# Binder design against a Halococcus PemK family protein

The target is a PemK family protein from Halococcus.

Target sequence: MTYQRGDVIWAVDPYRSGSNSRPWVLISNDSLPYADSEYIAMILTTKSHPGNRRLTASDWEYGGSPRTSYISPWTVGTIKHDQTRTVQGRLGVGVVEEVVGELESYIEAEESA

Starting binder sequence: SKKLEKLIKKIEKLAKEFPEYADFLYDIAEGFKEMSAERALNILKNYIKAMNKSKGDKKLAKAMKKALKEVEND

Computed backbone of the complex, before any changes:
């Protein structure tokens, strides 16, 4: 396994027919039961829908986006390693934690004191 | 610019040569159409670095490096 949390990778979309790939940011850690062959990931998109997180040059540890790109924190999927094609770069830990926190805010249960 | 157009054409040619990476390479080519040659060359250098770190894209990384060199030496 060659990809890490924060990597932006191009992988075949598991929900569409054909072999077309698109970019995903990996958000899962090594505790995932099949972490040696699977990732949990969020899509990158060029669309600026409300709630999408716009990426800037400072968000990238290395690599980058040739077009203005956004992370969609609620558009989550499981990507198998054999569906991956190549790496575009790696996002910094700050933006990854931010979008993971955004996802958590949509799914965590409210607790009573 | 003529340098940028040459770079875009080389990336599109690579997309045909490496069909498993075509979506990625065409996305790069499309994005380069709206930026300076200097910025496009820097982005390409960063992609080569990313591929070398992954150890999974040696043939593509080598081809992209060749394309970069050919445009820079023009």
């Amino acid at each position: 396994m060659t990809y890490q949390r924060g990597d932006v990778i191009w992988a075949v979309d598991p929900y569409r027919s054909g072999s077309n790939s698109r970019p995903w940011v990996l958000i899962s850690n090594d505790s995932l039961p099949y972490a040696d062959s699977e990732y949990i990931a969020m899509i990158l998109t060029t669309k600026s829908h409300p709630g999408n997180r716009r990426l800037t040059a400072s968000d990238w540890e290395y690599g980058g986006s040739p077009r203005t790109s956004y992370i969609s924190p609620w558009t989550v999927g499981t990507i198998k390693h054999d569906q991956t094609r190549t790496v575009q770069g790696r996002l910094g830990v700050g933006v990854v934690e931010e979008v993971v926190g955004e996802l958590e805010s949509y799914i965590e249960a409210e607790e009573s004191a | 610019s003529k340098k940028l157009e040459k770079l875009i054409k080389k990336i599109e040619k690579l997309a045909k040569e490496f069909p498993e990476y075509a979506d990625f390479l065409y996305d790069i080519a499309e994005g380069f159409k709206e930026m300076s040659a200097e910025r496009a060359l820097n982005i390409l250098k960063n992609y080569i670095k990313a591929m070398n770190k992954s150890k999974g894209d040696k043939k593509l990384a080598k081809a992209m490096k060749k394309a970069l060199k050919e445009v820079e030496n023009d």

All structures and binding changes here are computed from modelled interfaces rather than measured.

## Trial 1: F24V

Problem: Binder F24, in helix 2, rests against target W10, T86 and Q88. Can the F24V variant out-bind the baseline, which is the starting design?

Solution: No, it is predicted to fall short. The model cannot place this variant with confidence, so its contacts are unknown. Short, branched valine may fill the space poorly.

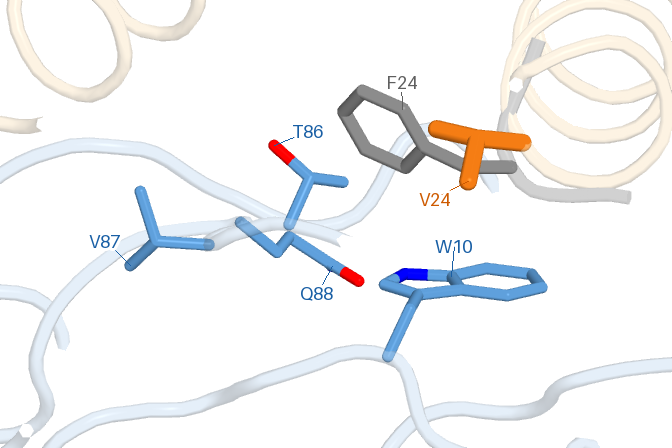
F24V near target W10, T86 and Q88, with the old side chain gray, the new one orange and target residues blue. Dashes in these pictures mark polar contacts in a single prediction; the discussion ignores those that don't recur across predictions.

## Trial 2: Y21D

Problem: Binder Y21, in helix 2, lies against target R85 and T86. Does Y21D strengthen the binder's hold?

Solution: No, predicted binding stays roughly where it was. Aspartate only grazes those residues, suggesting that the ring contributes little. The baseline keeps Y21.

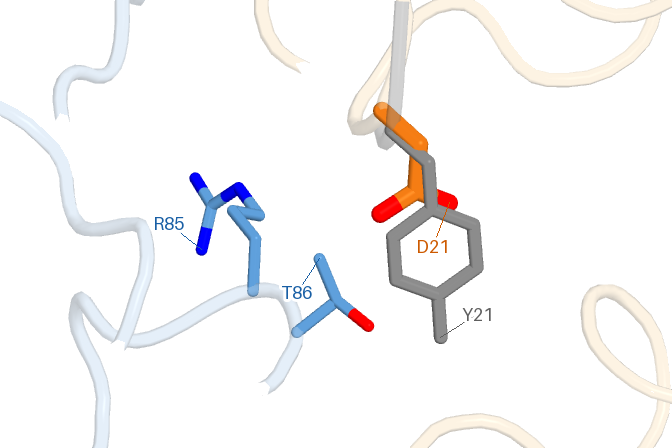
Y21D beside target R85 and T86.

## Trial 3: S54Y

Problem: Binder S54, in the loop after helix 3, touches target V87. What does S54Y do to affinity?

Solution: It raises predicted affinity greatly and enters the baseline. Tyrosine contacts target M1, Y3, D7, Y62 and V87, and hydrogen-bonds to D7 and R90. A large ring with a polar tip probably suits this mixed surface, most of which serine cannot reach.

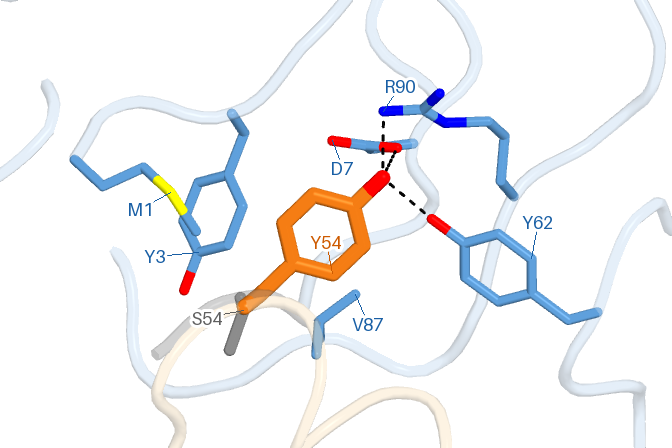
S54Y among target M1, Y3, D7, Y62, V87 and R90.

## Trial 4: M35F and Y47H

Problem: Binder M35, in a loop, touches target P66. Binder Y47, in helix 3, lies against target G63, G64 and Q88 and hydrogen-bonds to the G64 backbone. How do M35F and Y47H together alter the interaction?

Solution: The predicted interaction is greatly diminished, so neither is kept. F35 still touches P66. H47 contacts Q88 and bonds to its backbone but leaves both glycines, while binder E30 loses target R67. A smaller, more polar ring at 47 may be responsible, though the two effects cannot be separated.

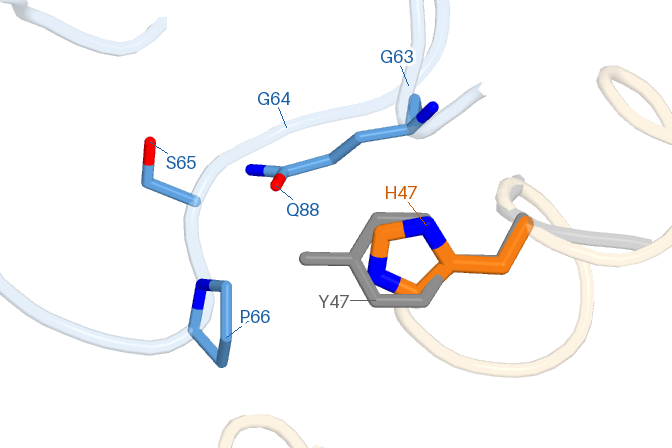
Y47H near target G63, G64 and Q88.

## Trial 5: D27F

Problem: Binder D27, in helix 2, touches target W10 and forms a salt bridge with target R67. Would dropping D27F from the panel mean missing a better binder?

Solution: Yes, it is predicted to bind better and joins the baseline. Phenylalanine nestles against target W10, T46, P66 and R67. Binder F32 gains target P66 and binder D57 bonds to target T86, although binder E30 loses R67. Broad nonpolar packing seems to be worth more here than the salt bridge.

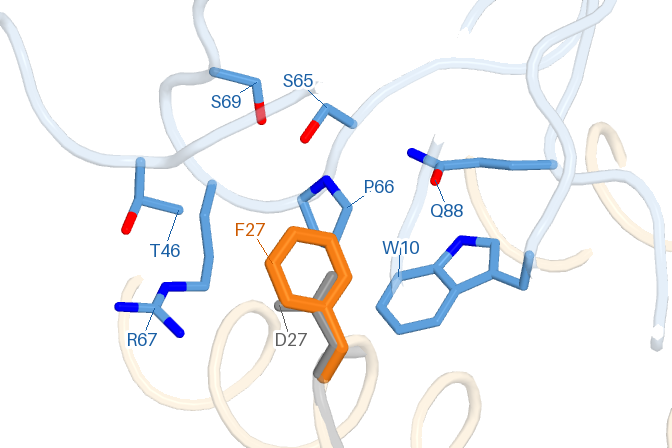
D27F among target W10, T46, P66 and R67.

## Trial 6: G31E

Problem: Binder G31, in helix 2, just brushes target P66 and R67. Can the G31E variant out-bind the baseline?

Solution: No, it is predicted to fall far short, and glycine stays. Glutamate contacts both residues and forms a salt bridge with R67, but binder F27 loses R67 and binder F32 loses P66. The added side chain probably crowds this target loop.

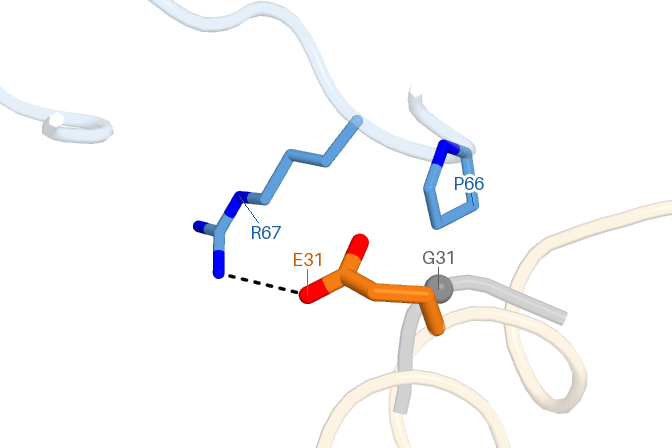
G31E beside target P66 and R67.

## Trial 7: F27E

Problem: Binder F27 sits against target W10, T46, P66 and R67. Does F27E strengthen the binder's hold?

Solution: No, predicted binding weakens, so F27 remains. Glutamate keeps W10 and restores a salt bridge to R67, but gives up T46 and P66. The binder's F32 and D57 contacts from trial 5 also vanish. Again, charge pairing appears a poor substitute for the ring.

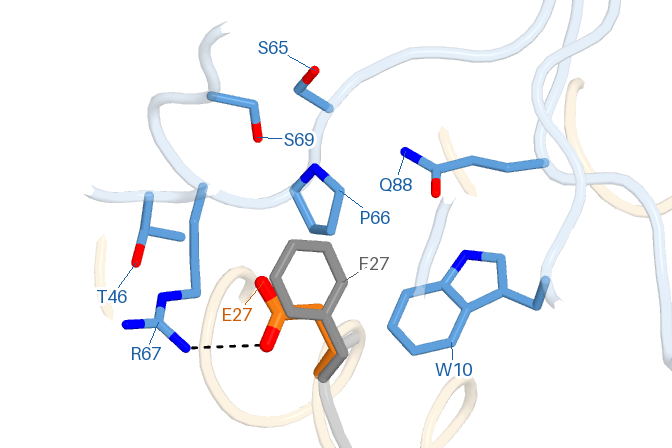
F27E near target W10, T46, P66 and R67.

## Trial 8: F24L

Problem: Binder F24 contacts target W10, T86 and Q88. What does F24L do to affinity?

Solution: Nothing meaningful; predicted affinity holds steady, and the baseline keeps F24. Leucine retains W10 and Q88, while binder L60 picks up T86 and binder D57 bonds to target Y3. Leucine reaches farther than valine, which suggests that the site needs nonpolar bulk but not necessarily a ring.

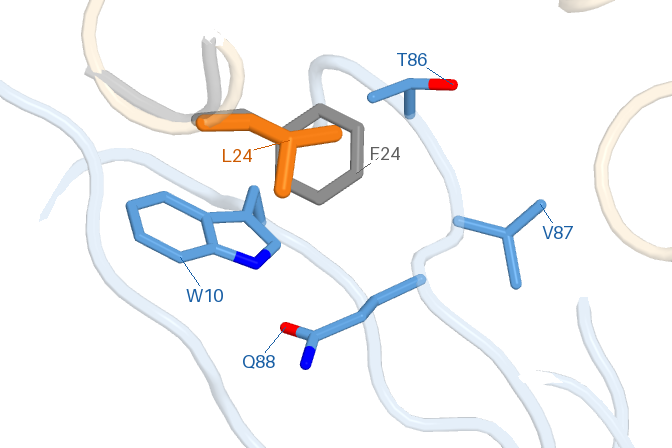
F24L near target W10, T86 and Q88.

## Trial 9: Y47R

Problem: Binder Y47 lies against target G63, G64 and Q88, bonding to the G64 backbone. How does Y47R alter the interaction?

Solution: The predicted interaction is sharply diminished, and the replacement is discarded. Arginine bonds to the backbones of G64 and Q88 but loses the ring's packing. Binder N46 and K53 also leave target G63 and Y62, respectively. Hydrogen bonds apparently cannot pay for placing a charge on this patch.

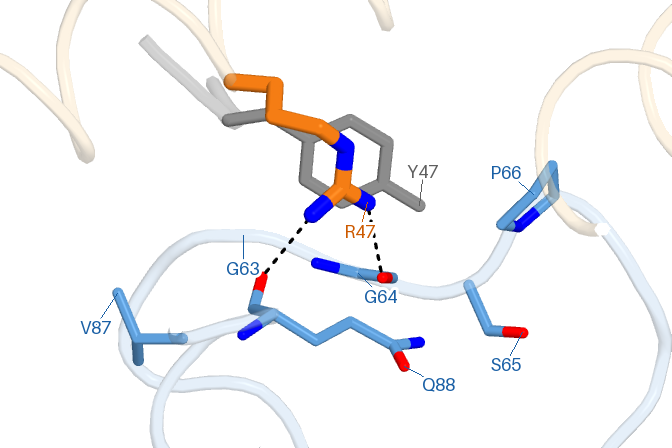
Y47R near target G63, G64 and Q88.

## Trial 10: Y47F

Problem: Besides touching target G63, G64 and Q88, binder Y47 offers its hydroxyl to the G64 backbone. Would passing over Y47F mean missing a better binder?

Solution: Yes, it is predicted to bind better and is carried forward. Phenylalanine loses the hydrogen bond but keeps the packing and adds target P66. Binder M51, D57 and L60 gain target V87, Y3 and T86, respectively, while binder F32 leaves P66. The site seems to prefer a wholly nonpolar side chain.

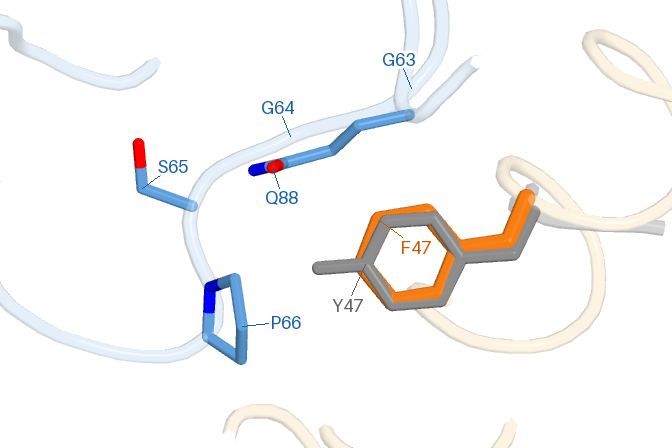
Y47F among target G63, G64, P66 and Q88.

## Trial 11: F47L

Problem: Binder F47 covers target G63, G64, P66 and Q88. Can the F47L variant out-bind the baseline?

Solution: No, the prediction is a tie, and F47 stays. Leucine touches only Q88, but binder I28, F32 and I43 now meet P66. These nonpolar neighbours may compensate for the missing ring.

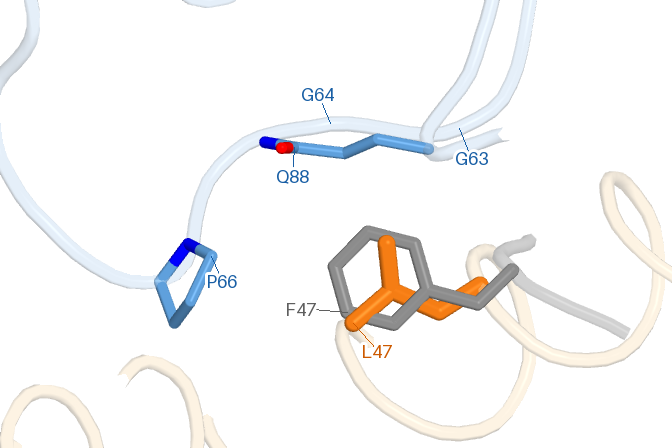
F47L near target G63, G64, P66 and Q88.

## Trial 12: K53Q

Problem: Binder K53, in helix 3, rests on target Y62. Does K53Q strengthen the binder's hold?

Solution: No, predicted binding weakens, so lysine remains. Glutamine still touches Y62, and binder D57 loses its bond to target Y3. The contacts do not clearly explain the decline, though lysine's long chain and positive charge may suit the aromatic ring better.

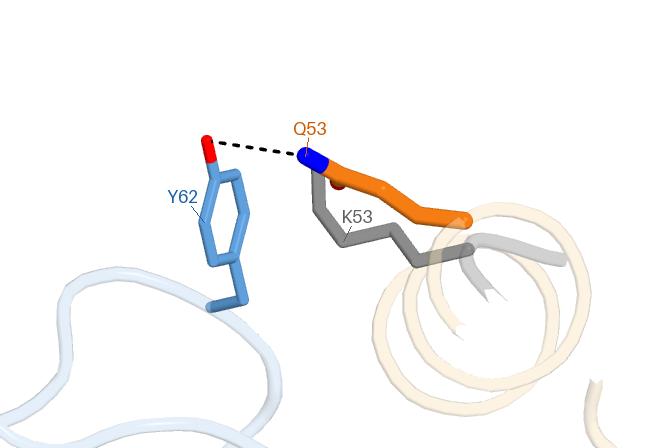
K53Q beside target Y62.

## Trial 13: A50V

Problem: Binder A50, in helix 3, also touches target Y62. What does A50V do to affinity?

Solution: Predicted affinity is essentially unchanged, and alanine is retained. Valine contacts target V87 instead. Binder Y54 gains a hydrogen bond to Y62, while binder N46 and F47 lose target G63. The gains and losses may cancel.

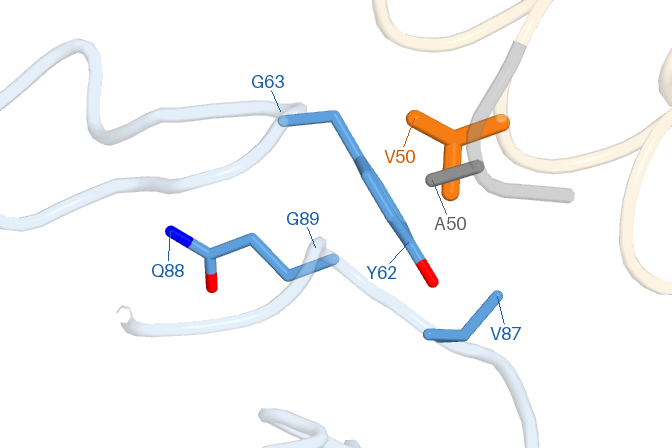
A50V near target Y62, G63 and V87.

## Trial 14: E30D and I43L

Problem: In the current baseline, binder E30, in helix 2, touches target R67, and binder I43, in helix 3, grazes target S65. How do E30D and I43L together alter the interaction?

Solution: The predicted interaction is enhanced, and both enter the baseline. D30 scarcely reaches R67, whereas L43 settles against target G64 and P66. Binder D57 adds a bond to the target V87 backbone. Leucine's shape may fit the loop better, but neither replacement is tested alone, so the credit belongs to the pair.

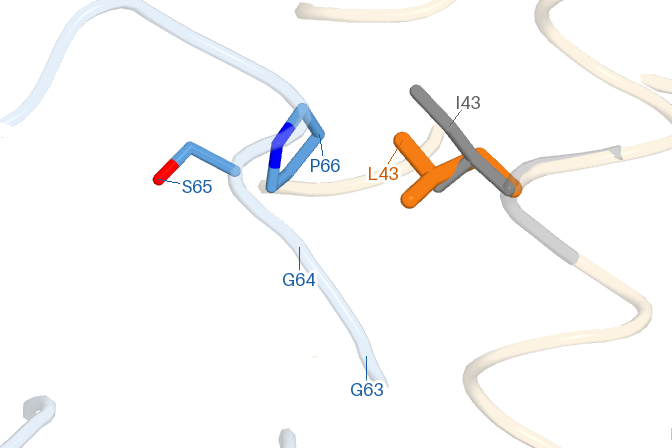
I43L near target G64, S65 and P66.

## Trial 15: F24I and F27D

Problem: Binder F24 and F27 share target W10. F24 also touches target T86 and Q88, and F27 touches target T46, P66 and R67. Would leaving out the variant with F24I and F27D mean missing a better binder?

Solution: No, predicted binding declines steeply, so both rings stay. I24 keeps W10 but shifts to target S21, R22 and P23. D27 contacts only R67, through a salt bridge, and binder D23 loses its packing on W10 and S21. Removing both rings probably disrupts the fit around W10. Trial 5 suggests that D27 carries some of the cost, but the share of I24 is unknown.

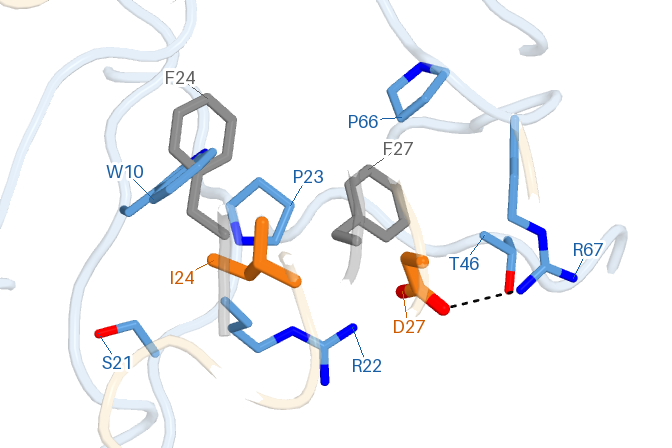
F24I and F27D near target W10, S21, R22, P23, T46, P66 and R67.

## Trial 16: K53D

Problem: Binder K53 lies against target Y62. Can the K53D variant out-bind the baseline?

Solution: No, it is predicted to fall short and is set aside. Aspartate makes no stable target contact, and neighbouring binder Y54 loses its packing on target M1 and D7. As with glutamine, a shorter side chain without positive charge seems less suitable.

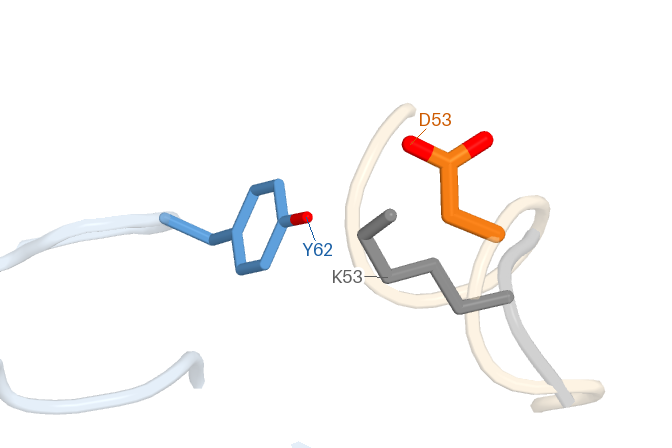
K53D beside target Y62.

## Trial 17: G31I

Problem: Binder G31 makes only glancing contact with target P66 and R67. Does G31I strengthen the binder's hold?

Solution: No, predicted binding becomes much weaker, and glycine stays. Isoleucine presses against both residues, and binder E34 gains a salt bridge to R67. However, binder F27 loses target T46 and R67, and binder F47 loses target G64. Since charged and nonpolar replacements both fare badly, lack of room is the likely cause.

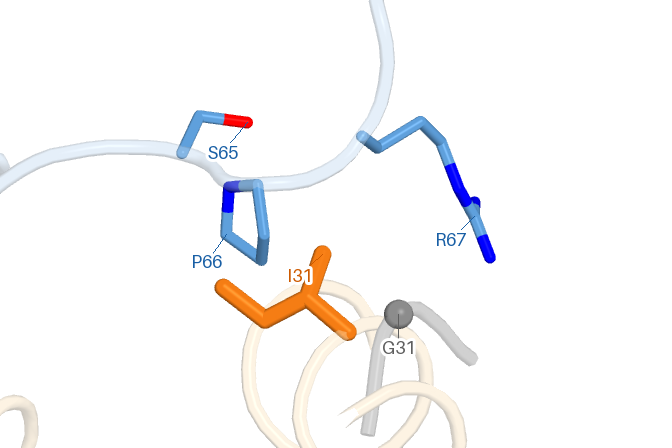
G31I beside target P66 and R67.

## The final design

The best design comes from trial 14 and carries D27F, E30D, I43L, Y47F and S54Y. Its interface is modelled with confidence, and it is predicted to bind far better than the starting design.

Final binder sequence: SKKLEKLIKKIEKLAKEFPEYADFLYFIADGFKEMSAERALNLLKNFIKAMNKYKGDKKLAKAMKKALKEVEND

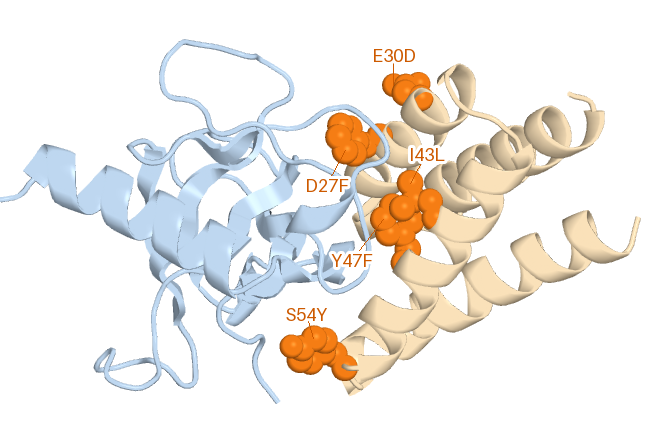
The final complex, with the target pale blue, the binder pale orange and the side chains that differ from the start as orange spheres.

## What this target wants

The predictions favor nonpolar packing around target W10, Q88 and the G63–R67 loop. That means phenylalanine at binder position 27 and phenylalanine or leucine at 24 and 47. Leucine at 43 is favored together with aspartate at 30.

Tyrosine at binder position 54 gives the largest predicted gain, combining packing with hydrogen bonds to target D7 and R90. Lysine is preferred at 53, against target Y62, while positions 21 and 50 tolerate the replacements tried. Binder D23 and D57 supply further hydrogen bonds, though neither is varied.

The predictions argue against valine at 24, acids at 27, arginine at 47, glutamine or aspartate at 53, and added bulk at 31, where glycine appears to leave room for the target loop. On this surface, a salt bridge to target R67 does not appear to repay lost packing.